The target is CTP synthetase from Halobacteria.

Target sequence: MSEVIVAGGDPEEIGAALEAQGGTVRYAEGTANRSALEAAGIERADALVVTDAGLATSVTVALERNPDLRTVIYARESAPEFVRGQADHIVDPELLGPDTLAEELLR

Starting nanobody, numbered sequentially along the chain: QLQLVESGGGLVQAGGSMRLSCAASGFTNIKIMGWHRQAPGKQRELVAKIQGDTTYYDDSVKGRFTISRDNTKNTVYLQMNSLKVEDTAVYYCAAVDPAGGLLKTYWGQGTQVTVSS

All structures and outcomes here are computed predictions, untested by experiment.

The first trial introduces V96L/T105V, and predicted binding deteriorates sharply against the parent, the best design so far. In the parent's CDR3, Val96 rests against target Leu95 and Leu96, while Thr105 pairs its backbone with that of target Ile90 and hydrogen-bonds to the backbone of Asp92. The variant has no reliable placement on the target. Either the added bulk or the lost hydroxyl could be responsible, and the starting design remains the parent.

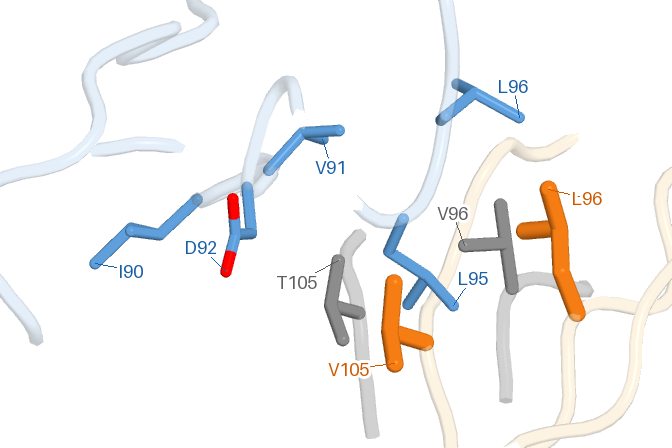
V96L/T105V beside target Ile90, Val91, Asp92, Leu95 and Leu96, with old side chains in gray, new ones in orange and target residues in blue. In every panel, a dashed line is a polar contact in that particular model; the text goes by what most predictions agree on, which may be fewer bonds.

With Q51S in place, the nanobody is predicted to bind about as well as the parent. Gln51, in CDR2, only grazes target Thr100, and the shorter serine finds no lasting partner. Elsewhere, binder Arg44 gains a salt bridge to target Asp92 and binder Leu103 a backbone pairing with target Ile90, without evident benefit. The mutation is not kept.

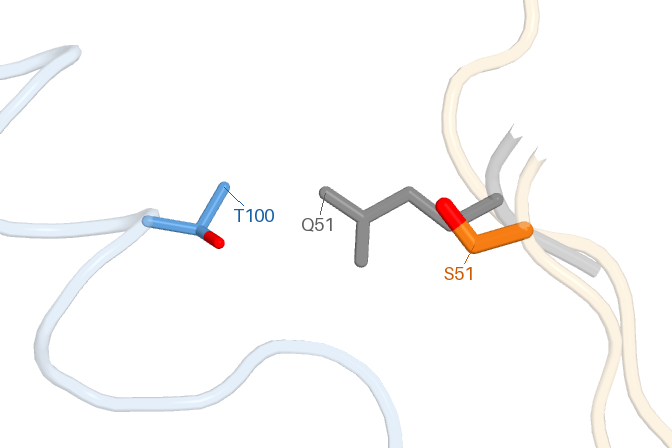
Q51S near target Thr100.

The predicted effect of I32L on binding is detrimental. Ile32, in CDR1, lies against target Leu95 and Leu96, whereas the leucine variant yields no dependable complex. The two side chains are equal in size and similarly hydrophobic, so the position of the branch probably matters here. The parent stands.

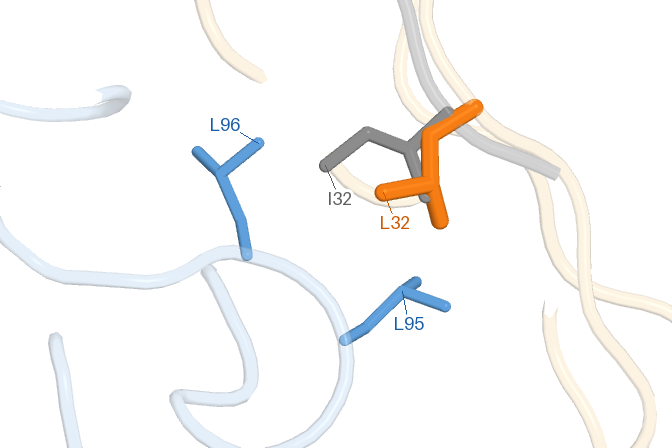
I32L beside target Leu95 and Leu96.

Carrying T105F, the binder is expected to attach less firmly. An aromatic ring replaces the small, polar threonine that bonds to the backbone of target Ile90 and Asp92, and the binding mode becomes uncertain. The ring offers no hydroxyl and may also keep the two backbones apart. Threonine stays.

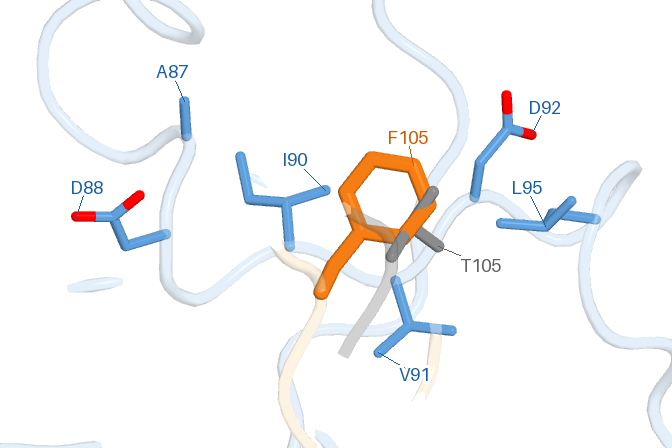
T105F among target Ala87, Asp88, Ile90, Val91, Asp92 and Leu95.

The next trial combines I32V/L102R, and predicted binding improves greatly over the parent. Binder Val32 keeps the contacts with target Leu95 and Leu96 despite having one carbon fewer. In CDR3, Arg102 only brushes target His89, as the leucine did. Binder Lys31 now meets target Thr100, and binder Pro98 meets target Glu104, which suggests that the loops settle closer. Neither mutation can be credited alone, and both pass into the new parent.

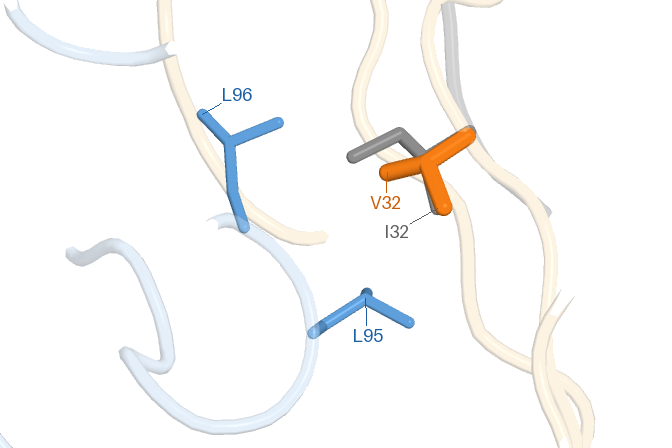
I32V beside target Leu95 and Leu96.

With K49H in place, the nanobody is predicted to bind far worse. Lys49, in CDR2, hydrogen-bonds to the backbone of target Glu94 and Leu95 and leans on the latter residue. The histidine variant cannot be placed with confidence. A short, mostly neutral ring is probably a poor substitute for a flexible chain that delivers an ammonium group to backbone carbonyls. Lysine is retained.

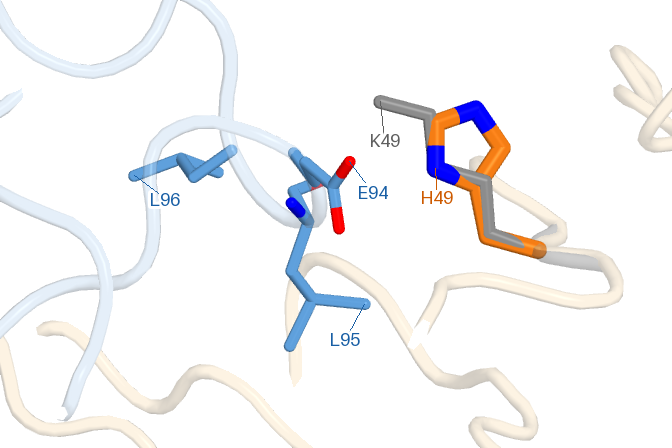
K49H, with the variant laid onto the parent's pose, near target Glu94, Leu95 and Leu96.

The computed effect of V32I/R102H on binding is strongly detrimental. The local contacts do little to explain it: binder residue 32 still lies on target Leu95 and Leu96, and binder residue 102 still skims target His89. Farther away, binder Trp107 gains contact with target Asp92, but binder Lys31, Gln51 and Leu103 lose contacts with target Glu104, Thr100 and Leu105, respectively. The two positions again change together, so their shares remain unresolved, and the parent is unchanged.

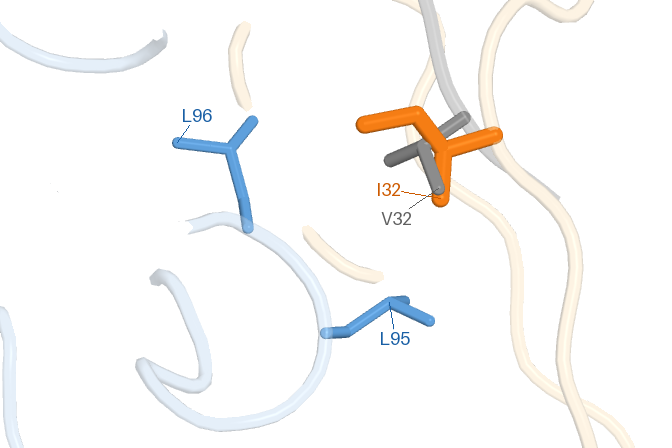
V32I beside target Leu95 and Leu96.

Carrying V96L alone, the binder is expected to attach more firmly. Its valine touched both target Leu95 and Leu96, and the longer leucine engages only the second. The benefit may be indirect: binder Arg102 now forms a salt bridge with target Asp88, and binder Arg44 a hydrogen bond with target Ser78, although binder Lys31 lets go of target Thr100 and Glu104. This variant becomes the parent. It also casts suspicion on T105V in the first trial, though the surrounding sequence differs.

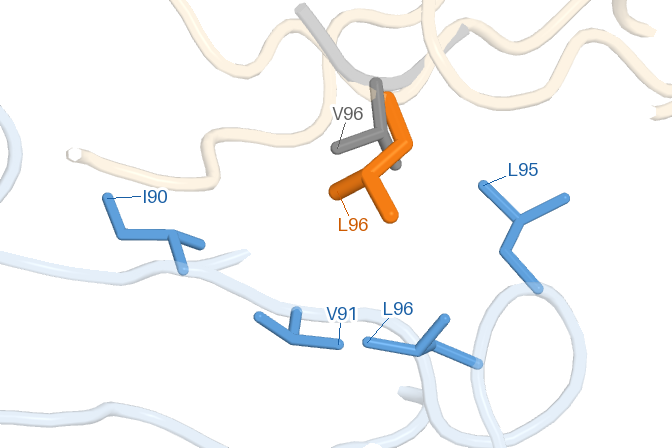
V96L, with the old binder laid onto the new pose, near target Ile90, Val91, Leu95 and Leu96.

With V32F/K49V, predicted binding deteriorates severely, and no trustworthy complex emerges. In the parent, Val32 sits just within reach of target Leu95, and Lys49 bonds to the backbone of target Glu94 and Leu95. A valine side chain cannot make those bonds, and phenylalanine may crowd the same stretch of the target. The trial does not separate these effects, and both mutations are dropped.

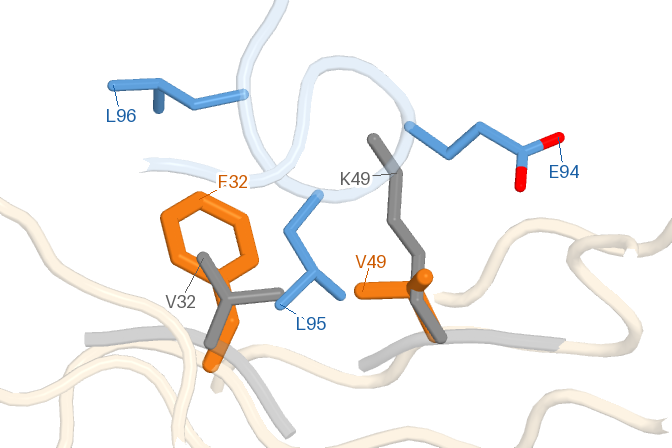
V32F/K49V, with the variant laid onto the parent's pose, near target Glu94, Leu95 and Leu96.

With T105M in place, the nanobody is predicted to bind much worse. The parent's Thr105 sits in a hydrogen-bond network with target Arg84, Ile90 and Asp92. Methionine instead lies against target Val91, Asp92 and Leu95, and its backbone pairs with Asp88. The binder shifts, its Lys31 regaining the salt bridge to target Glu104 while its Arg102 loses the one to target Asp88. Threonine, which stays, appears to hold CDR3 in register in a way that nonpolar contact does not.

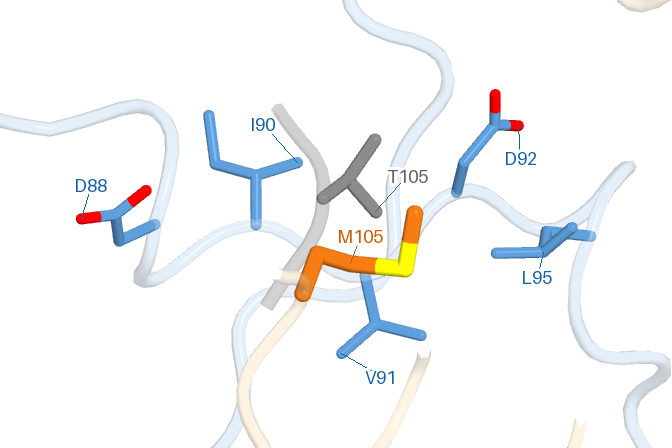
T105M among target Asp88, Ile90, Val91, Asp92 and Leu95.

The modelled effect of V32N on binding is unfavorable. A marginal contact with target Leu95 gives way to an equally faint one with target Leu96. Among other changes, binder Gln51 gains a hydrogen bond to target Thr100, while framework residues Arg44, Leu46 and Trp107 lose contacts with target Ser78, Glu94 and Asp92. A polar amide is probably ill suited to the edge of a leucine patch, and valine is kept.

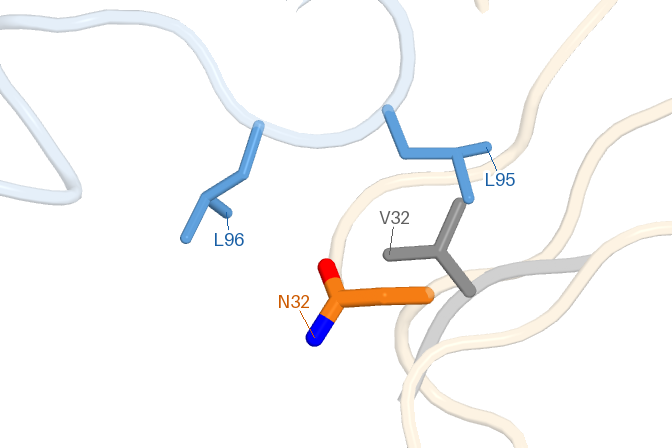
V32N beside target Leu95 and Leu96.

Carrying P98K, the binder is expected to hold the target more firmly. Pro98, in CDR3, has no persistent partner in the parent, whereas lysine reaches Glu104 on a target helix and forms a salt bridge. The new charge pair is the simplest explanation, though removing proline may also relax the loop. The variant becomes the parent.

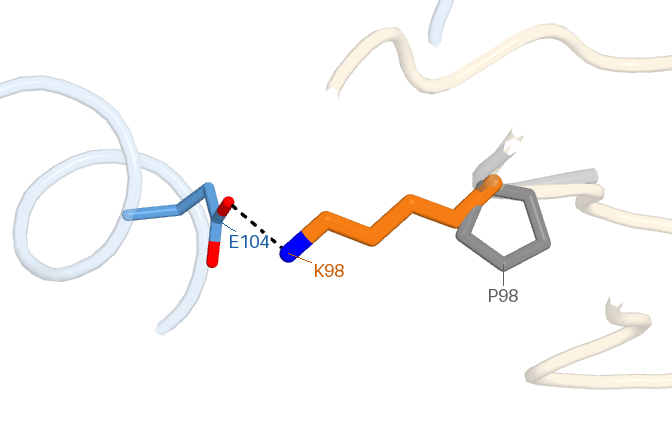
P98K beside target Glu104.

On introducing L96R, predicted binding falls far below that of the parent. The binder's Leu96 nestles against target Val91 and Leu96, and with arginine there the complex is no longer well defined. Burying a long, charged side chain between nonpolar residues would presumably cost both hydration and fit. Leucine remains.

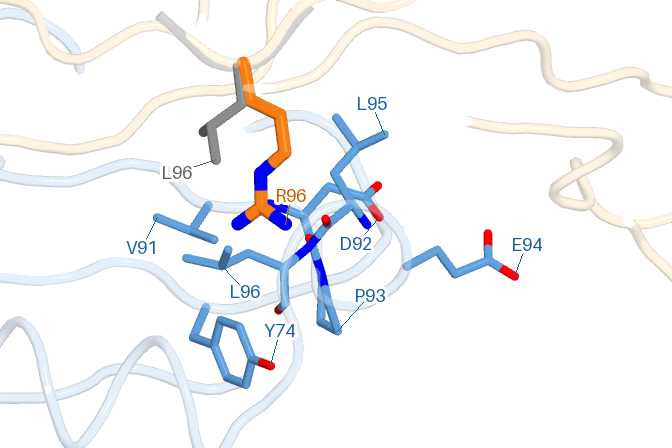
L96R, with the variant laid onto the parent's pose, near target Tyr74 and Val91 through Leu96.

With K49V alone in place, the nanobody is predicted to bind far worse. The hydrogen bonds to the backbone of target Glu94 and Leu95 vanish, and the binder moves so that its valine meets target Ala39. Framework residues His36 and Leu46 lose their hold on target Leu95 and Glu94, respectively. Lys49 thus seems to anchor its neighbors as well, and it is retained.

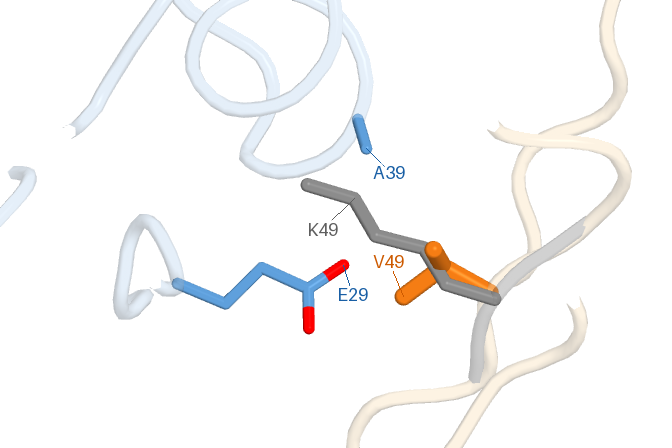
K49V, with the old binder laid onto the new pose, near target Glu29 and Ala39.

The predicted effect of T54V on binding is roughly neutral. Neither threonine nor valine at this CDR2 position makes sustained contact with the target, which probably explains why exchanging a hydroxyl for a methyl group matters so little. The mutation is not carried forward.

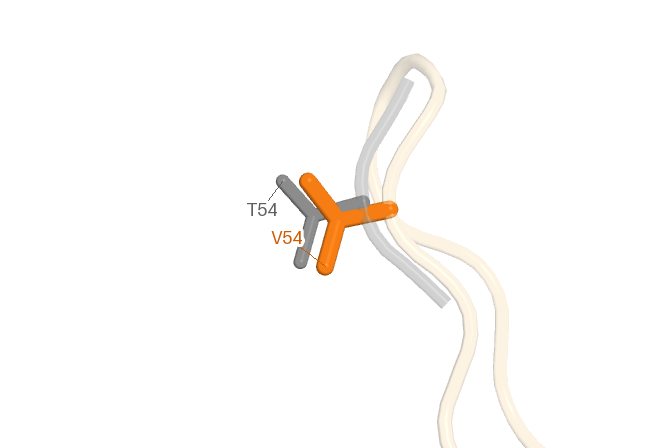
T54V, with no target residue close enough to be drawn.

Carrying R102V, the binder is expected to attach less firmly. Its Arg102 lies along target Asp88 and forms a salt bridge with it, while valine makes only glancing contact with Asp88 and His89. This single mutation suggests that reach and positive charge are useful here in their own right, and arginine stays.

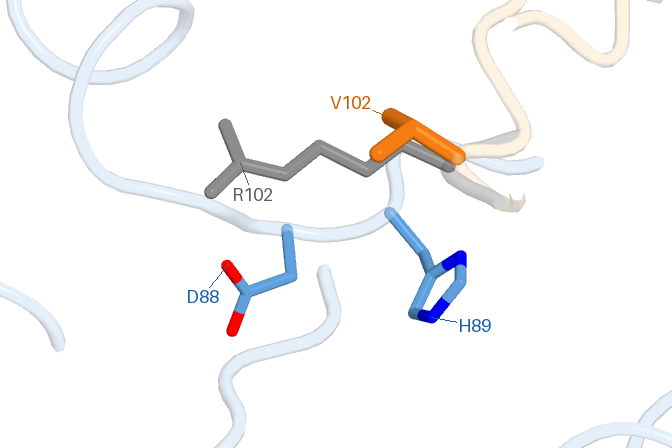
R102V beside target Asp88 and His89.

With K49Y, predicted binding deteriorates steeply against the parent. The lysine that bonds to the backbone of target Glu94 and Leu95 is gone, and the variant finds no convincing placement. Tyrosine can donate a hydrogen bond, but it is rigid, bulky and uncharged. Like histidine and valine, it apparently cannot stand in for the flexible, charged lysine, which is kept.

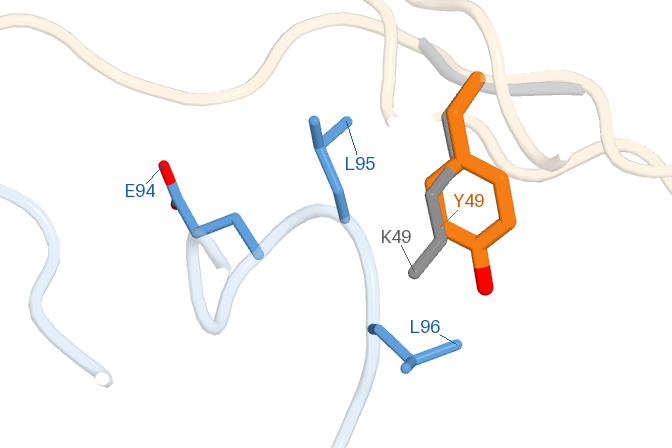
K49Y, with the variant laid onto the parent's pose, near target Glu94, Leu95 and Leu96.

With G34W/A95F in place, the nanobody is predicted to bind worse. The parent's Gly34 in CDR1 and Ala95 in CDR3 scarcely reach target Leu95. Tryptophan does press against it, while phenylalanine finds no steady partner. Binder Arg44 and Thr105 gain contacts, but binder Val32 loses target Leu95, and binder His36 and Leu46 lose their hydrogen bonds to target Glu94. The added bulk may displace better interactions than it creates, and neither mutation is kept.

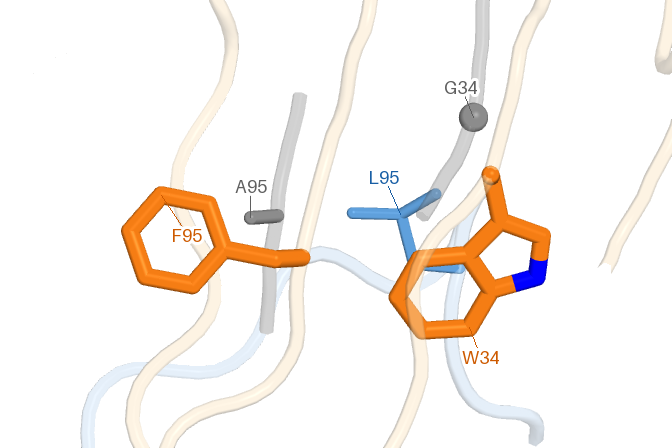
G34W/A95F beside target Leu95.

The best design overall carries I32V/V96L/P98K/L102R. Its interface is modelled with confidence, and it is predicted to bind far better than the starting nanobody.

Final sequence: QLQLVESGGGLVQAGGSMRLSCAASGFTNIKVMGWHRQAPGKQRELVAKIQGDTTYYDDSVKGRFTISRDNTKNTVYLQMNSLKVEDTAVYYCAALDKAGGRLKTYWGQGTQVTVSS

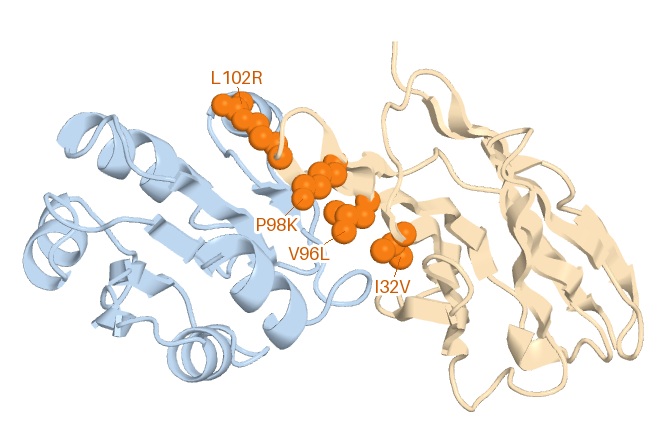
The whole final complex, with the target in pale blue, the binder in pale orange and the side chains that differ from the start as orange spheres.

The predictions favor a binder that recognizes the target's backbone from Ile90 to Leu95. Binder Leu103 and Thr105 pair with the target strand at Ile90, and binder Lys49 bonds to the following loop at Glu94 and Leu95, supported by framework residues His36, Leu46 and Trp107. Among the side chains tried, position 105 does best with the small, hydroxyl-bearing threonine, and position 49 with lysine.

The nonpolar patch of target Val91, Leu95 and Leu96 favors modest aliphatic partners, with valine at binder position 32 and leucine at 96. The target's acidic Asp88 and Glu104 favor long, positive side chains, supplied by binder Arg102 and Lys98. Binder positions 51 and 54 appear indifferent to the mild changes tried.

The predictions argue against replacing binder Lys49 or Thr105, placing polar or charged groups against the nonpolar patch, or crowding the area around target Leu95 with aromatic rings. They also caution that a new contact may be a poor trade when it comes at the cost of the backbone hydrogen bonds that appear to position the binder.